# Reading a nanobody interface, mutation by mutation

A phenylalanine sat at the heart of this binding site, on a strand running alongside an arginine-bearing helix. It belonged to our target, a nuclear transport factor 2 family protein from Streptomyces, and the binder was a nanobody of 114 residues. Every structure and binding verdict here came from computation, with nothing measured experimentally.

Target: MTVEDFSEVTLRRQRVANDAMYAGDPEPFMAMWSRSEDVSLFGAFGPCKTGWPALSEVFRWVGGRFSNGAMRTEFEVVHAGTELAYTVGYERGELSVDGGPVGPVAIRVTQMYRAEEGQWRLIHRHGDFAPVDESPGR

Starting nanobody: QVQLVESGGGLVQVGGSLRLSCVVSGSVSSIRLMGWYRQAPGKRREMVADILSGGDTGYAGSVKGRFTISRDNAKKTSYLQMNNVKPEDTGVYYCRLISDGSYWGQGTQVTVSS

Structure prediction before any mutation:
Amino acid sequence: MTVEDFSEVTLRRQRVANDAMYAGDPEPFMAMWSRSEDVSLFGAFGPCKTGWPALSEVFRWVGGRFSNGAMRTEFEVVHAGTELAYTVGYERGELSVDGGPVGPVAIRVTQMYRAEEGQWRLIHRHGDFAPVDESPGR
Amino acid sequence: QVQLVESGGGLVQVGGSLRLSCVVSGSVSSIRLMGWYRQAPGKRREMVADILSGGDTGYAGSVKGRFTISRDNAKKTSYLQMNNVKPEDTGVYYCRLISDGSYWGQGTQVTVSS
């Protein structure tokens, strides 16, 4: 079984899933994840978790906090091997959290994917907020 | 040996249009993403638009609805159509390619004048 093309198929699905998440619907994002025990999350809005049951609880919780998202997924690194793939980039734009005013959000994001049953499935997400955008030598 | 060459930059009046082109030359494996970034003096380089190998596009909020990215796979070229330009669009526009590595063009200046 060949794996779907990472940038033609998987990353398009990722953008659709992110748009849904930031509109308050986590289900397309959750559908991209492996159901294995070795999945993990360092969440920008919450705790470090491992294993699908724990991750699914976090994704439903955090997705329920979001609305009115005008977010985009920006890629800095896109790498696909035979069994593993990863992206490094940003999820940026404007978003309402917990029903508050729409405001700017920029999350630095690393995601790792594993080839499973012909699909690239998420196995790790690390997101955080940069404190200040600094240059080397400052 | 991959080279990205931008063209089409120059002076454009507020409200006008400009089309940038980026031609990829040399041996390149599969192209995963082509993009356009810009940098104004004293500011960080920012993403403007990108297009994935399957044709899916992304835009910065400040240009959405005004700019359009496209690609011609046969010519290994990406295009940025800039419509209804504003003074804040002034800057150096860089073409980007992601394949087995990340590659940048030399930049082309766009100056929006009133």

Numbering runs sequentially along each chain, without an antibody scheme. That phenylalanine was the target's Phe75, on the strand from Arg72 to His79. The helix offered Leu11, Arg12 and Arg15, and the loop before it Ser7 and Glu8. At the outset, the nanobody's CDR2 faced the helix, CDR3 met the strand, and CDR1 touched both strand and loop.

## 1. L33I

After L33I, the binder was predicted to hold the target more tightly than the starting design did. This CDR1 residue packed against the target's Phe75 both before and after, so isoleucine's branched shape may simply have suited the ring better. Elsewhere, the binder's Asp56 gained a salt bridge to Arg12, while its Leu52 left Phe75. We kept Ile33.

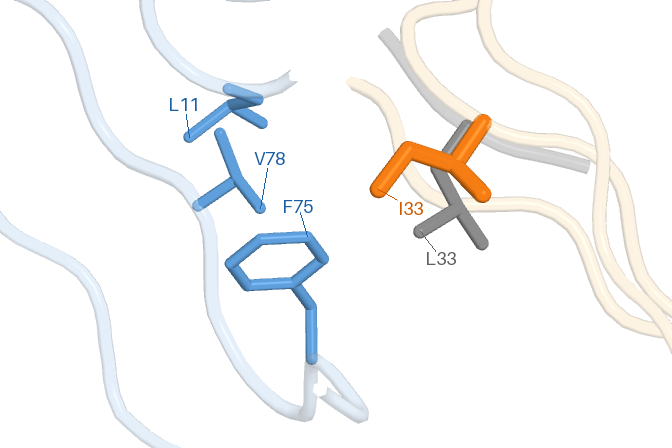
L33I near the target's Leu11, Phe75 and Val78, with the old side chain gray, the new one orange and target residues blue. Here and below, any dashes link polar atoms that lie close in one sampled model; the text follows the consensus of the predictions, so the two can differ.

## 2. T57Y

Engineered into the best design so far, T57Y loosened predicted binding. Threonine and tyrosine alike only grazed the target's Arg15 from CDR2, and the binder's Asp56 lost its salt bridge to Arg12. The ring apparently earned nothing to offset that loss, and it was set aside.

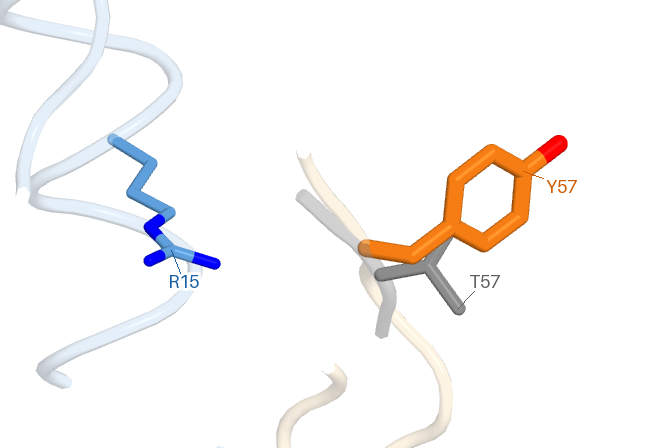
T57Y beside the target's Arg15.

## 3. R32K+T57Y+S102G

Next came R32K+T57Y+S102G, and computed affinity rose. In CDR1, Lys32 kept arginine's packing on the target's Ser7 and Val78 and added a hydrogen bond to the Val78 backbone. Tyr57 still only brushed Arg15.

In CDR3, Ser102 had lacked a steady contact, but Gly102 bonded backbone to backbone with the target's Glu76, and the binder's Asp100 did likewise with Val78. Glycine's flexibility may have let the loop lie along the strand. The framework's Tyr37 also reached Glu74, although the binder's Arg96 lost some contact with Glu76. No mutation could claim sole credit, and all three went forward.

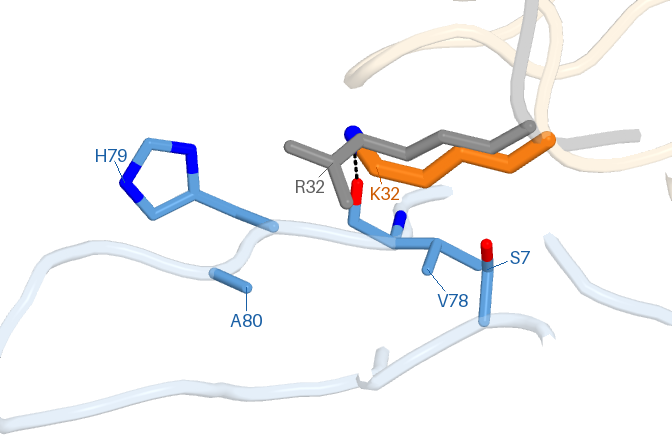
R32K with the target's Ser7, Val78, His79 and Ala80.

## 4. K32Q+Y57W

Benchmarked against the best design so far, K32Q+Y57W ranked far lower for predicted binding. No reliable pose emerged, so the new contacts were unknown. Glutamine removed the charge from a binder residue lying against Ser7 and Val78, while tryptophan added bulk near Arg15. Either could have been responsible, and neither was retained.

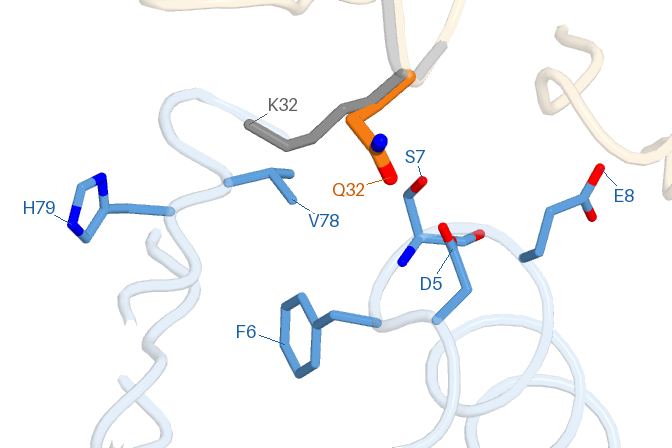
K32Q, overlaid on the earlier design's pose, near the target's Ser7, Glu8 and Val78.

## 5. G58E

After G58E, the modelled binder held on about as tightly as the best design so far. Where this CDR2 glycine had scarcely reached the target's Arg15 and Arg72, glutamate packed on both, formed a salt bridge with Arg15 and bonded to the Thr73 backbone.

Why no gain? The new negative charge also sat near the target's Asp19, and the binder's Tyr37 and Leu52 gave up packing. Benefits and costs plausibly cancelled, and Gly58 stayed.

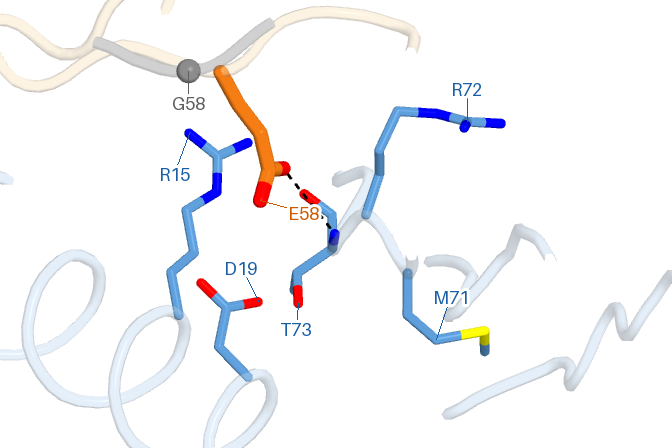
G58E among the target's Arg15, Asp19, Arg72 and Thr73.

## 6. D50T+L52Y

Introduced together into CDR2, D50T+L52Y sharply weakened predicted binding and left no trustworthy pose. The binder's Asp50 had formed a salt bridge with Arg15, and its Leu52 had rested on Leu11, Arg12 and Arg15. Losing the charge, crowding the helix, or both might explain the result. We discarded the pair.

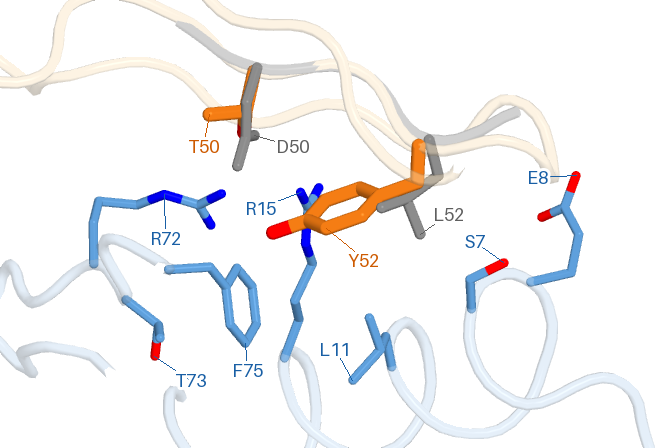
L52Y and D50T, overlaid on the earlier pose, near the target's Leu11, Arg15 and Phe75.

## 7. S53T+Y57F+G58P

The binder was then modified through S53T+Y57F+G58P, and its expected affinity fell steeply. The binder's Ser53 had hydrogen-bonded to Glu8, while positions 57 and 58 sat at the fringe of Arg15. Threonine added a methyl group, phenylalanine removed a hydroxyl, and proline constrained the CDR2 backbone. With no dependable pose, this candidate could not separate their effects, and it was dropped.

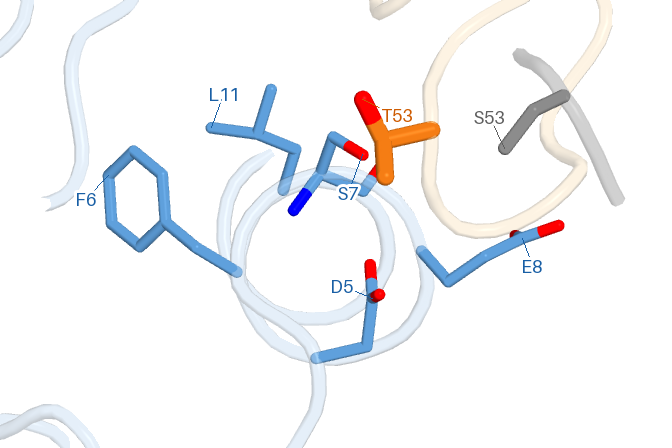
S53T, overlaid on the earlier pose, near the target's Ser7, Glu8 and Leu11.

## 8. I98Y+D100Q

Set against the best design so far, I98Y+D100Q placed far lower in predicted binding. In CDR3, Tyr98 preserved isoleucine's packing on the target's Phe75 and Val78 and added a bond to the Phe75 backbone. Gln100, however, exchanged aspartate's backbone pairing with Val78 and its contacts with His79 for a bond to the Ala80 backbone. The binder's Lys32 also let go of Val78. The combination seemed to loosen the grip on this end of the strand, and we left it behind.

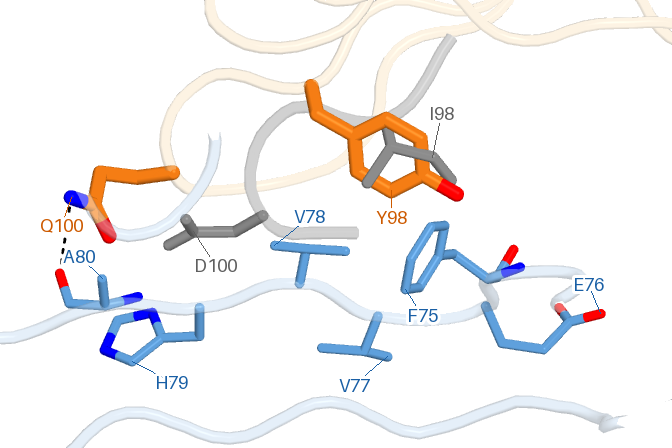
I98Y and D100Q along the target's strand from Phe75 to Ala80.

## 9. L52R+Y59G+G101A

After L52R+Y59G+G101A, the binder was expected to hold on far more loosely, and its pose could not be assigned with confidence. Arginine replaced the CDR2 leucine lying against the target's Arg12 and Arg15, inviting repulsion. That was only one possibility, because the binder's Tyr59, at the edge of Arg72, and Gly101, near Glu76 and Val77, changed too. None was kept.

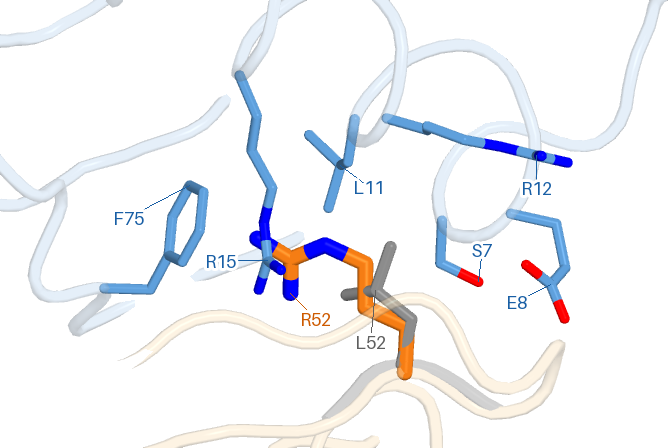
L52R, overlaid on the earlier pose, near the target's Leu11, Arg12 and Arg15.

## 10. S99Y

Built into the best design so far, S99Y greatly loosened computed binding. This CDR3 position made only glancing contact with the target's Val78, whether as serine or tyrosine. The binder's Tyr37 lost its packing on Glu74, but that had also happened with G58E at no net cost. The contacts did not explain so large a drop. Ser99 remained.

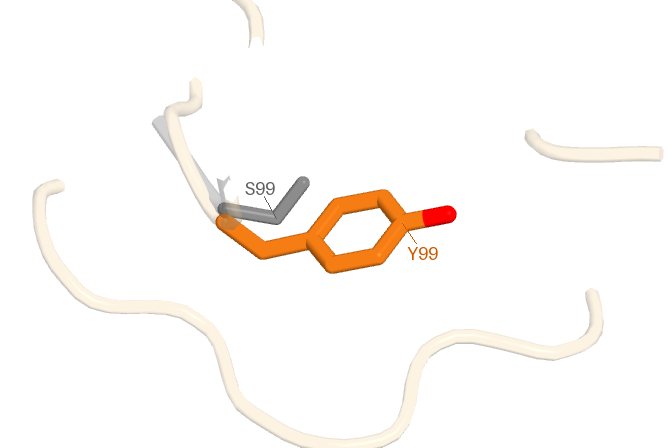
S99Y, with no target residue close enough to be drawn.

## 11. G58P

With G58P on its own, predicted affinity fell a long way, and no convincing pose was found. The binder's glycine had made little contact with Arg15 or Arg72, and glutamate had been tolerated here, so proline's backbone restraint was a likely culprit. This mutation could by itself have accounted for candidate 7, and it was rejected.

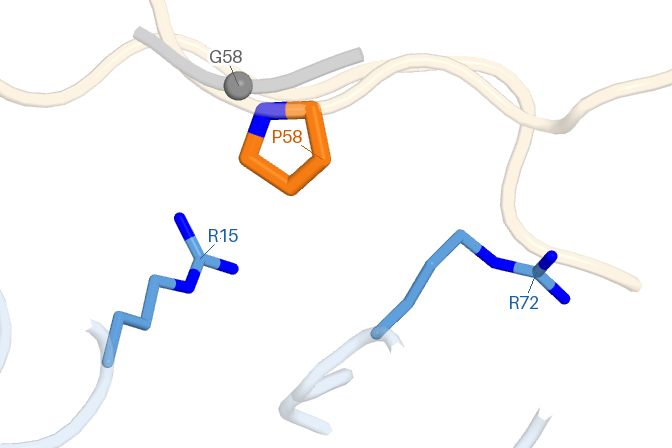
G58P near the target's Arg15 and Arg72.

## 12. G58Y

Compared with the best design so far, G58Y ranked far lower for modelled binding, again without a credible pose. Taken together, the variants suggested that the space by the target's Arg15 and Arg72 could accept a flexible, acidic side chain but not a rigid ring. Glycine stayed.

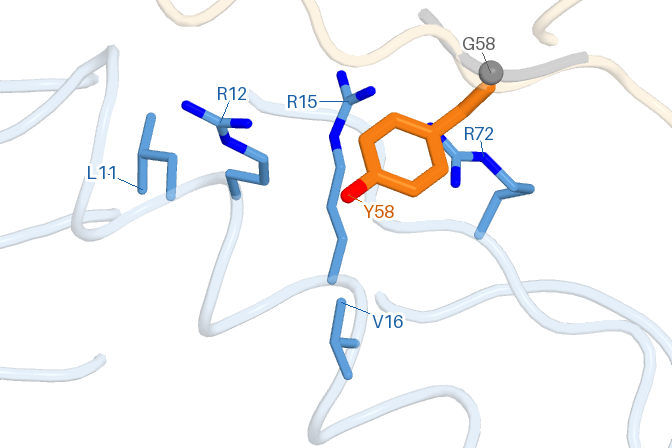
G58Y, overlaid on the earlier pose, near the target's Arg12, Arg15 and Arg72.

## 13. I33V+S53Y+D100T

After I33V+S53Y+D100T, the predicted hold was looser than that of the best design so far. The binder's Val33 still packed on Phe75. Tyr53 lay against the target's Glu8 but lacked serine's hydrogen bond, and Thr100 kept the backbone pairing with Val78 while losing the hydrogen bond to His79. Those missing polar contacts may have mattered, though no mutation was isolated. We passed over this candidate.

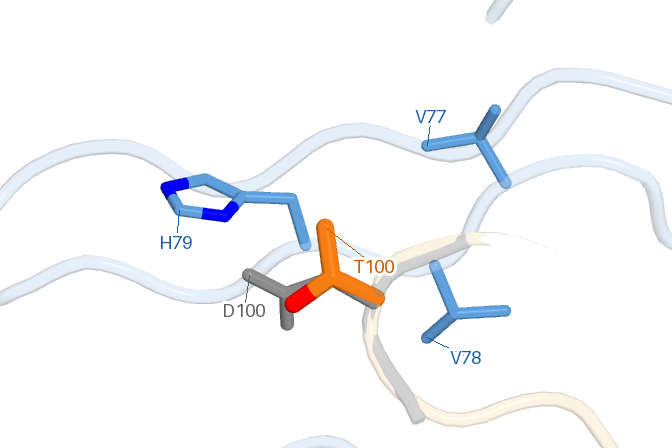
D100T beside the target's Val77, Val78 and His79.

## 14. G54H+D56P

Engineered into CDR2, G54H+D56P tightened predicted binding. Gly54 had hardly touched the target's Glu8, whereas His54 packed against it and hydrogen-bonded through both side chain and backbone. Pro56 gave up aspartate's packing on Arg12 and salt bridge to Arg15, but its backbone bonded to Arg12.

The backbones of the binder's Ser53 and Gly55 joined in, bonding to Glu8 and Arg12 respectively, while Asp50 lost its own bridge to Arg15. A loop better shaped for hydrogen bonding apparently outweighed the lost charge pairs. Both mutations went forward, with the credit shared.

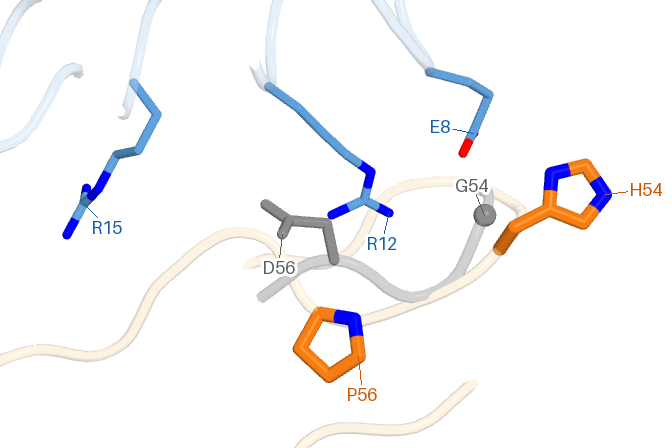
D56P and G54H with the target's Glu8, Arg12 and Arg15.

## 15. G55D+Y57V

We then came to G55D+Y57V, and computed affinity dropped sharply. In the best design so far, the binder's Tyr57 had settled against Leu11, Arg15 and Phe75, with a hydrogen bond to the Leu11 backbone. Valine only skimmed Arg15. Asp55 lost glycine's backbone bond to Arg12, and the binder's Ser53 and Arg44 lost polar contacts with Glu8 and Glu74.

Restoring the salt bridge between Asp50 and the target's Arg15 did not rescue this candidate. The smaller side chain, an altered turn, or both probably undid the fit, so neither mutation was adopted.

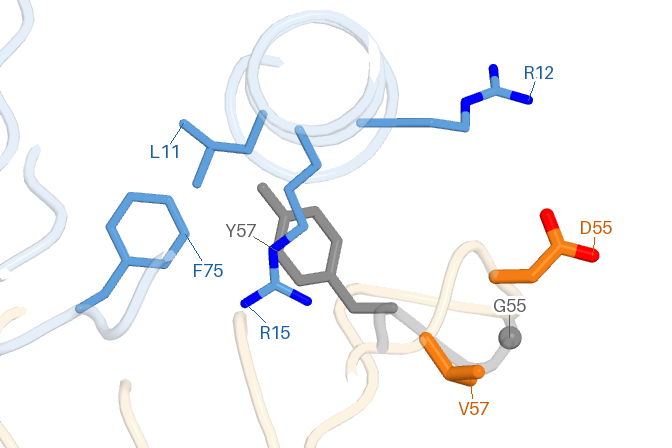
Y57V and G55D near the target's Leu11, Arg12, Arg15 and Phe75.

## 16. L52N

Benchmarked against the best design so far, L52N ranked far lower for predicted binding and gave no reliable pose. The binder's leucine had been packing on Glu8 and Arg12, whose charged tips sit on hydrocarbon stems. Shorter on nonpolar surface, asparagine presumably covered them poorly. Tyrosine and arginine had also fared badly here, though alongside other mutations. Leu52 stayed.

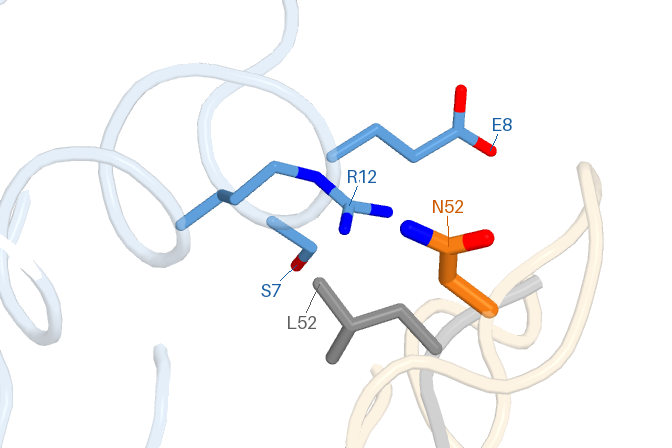
L52N, overlaid on the earlier pose, near the target's Ser7, Glu8 and Arg12.

## What this target wanted

The best design overall was candidate 14, carrying R32K+L33I+G54H+D56P+T57Y+S102G. Its predicted binding was far better than that of the start, and its interface was modelled with confidence.

Final nanobody: QVQLVESGGGLVQVGGSLRLSCVVSGSVSSIKIMGWYRQAPGKRREMVADILSHGPYGYAGSVKGRFTISRDNAKKTSYLQMNNVKPEDTGVYYCRLISDGGYWGQGTQVTVSS

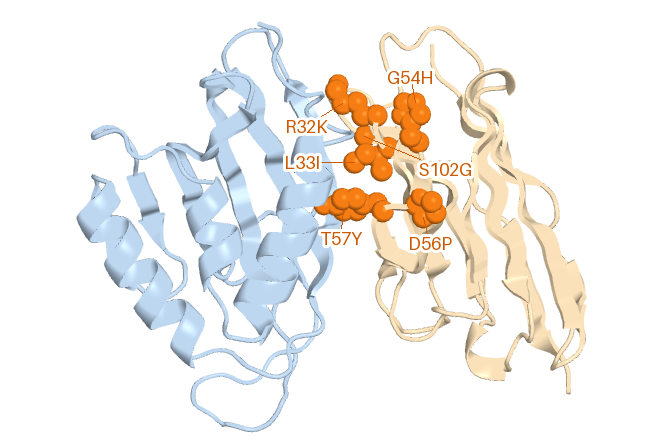
The final complex, with the target pale blue, the binder pale orange and side chains that differ from the start as orange spheres.

Along the target's strand, the predictions favored nonpolar packing flanked by polar contacts. The binder's Ile33 and Ile98 covered Phe75, Lys32 met Val78, and Arg96 paired with Glu76. Asp100 and Gly102 supplied backbone pairing, with the aspartate also bonding to His79. From the framework, Tyr37, Arg44 and Met47 gathered around Glu74.

At the helix and loop, they favored a compact, nonpolar Leu52 and a Ser53, His54, Gly55, Pro56 turn that hydrogen-bonded to Glu8 and Arg12. Tyr57 reached Leu11 and Phe75 in this setting, although it had been a setback when introduced alone.

The predictions argued against asparagine at binder position 52, proline or tyrosine at 58, and tyrosine at 99. They also gave little reason to chase salt bridges with the target's Arg15, since close packing and well-placed backbone hydrogen bonds appeared to count for more.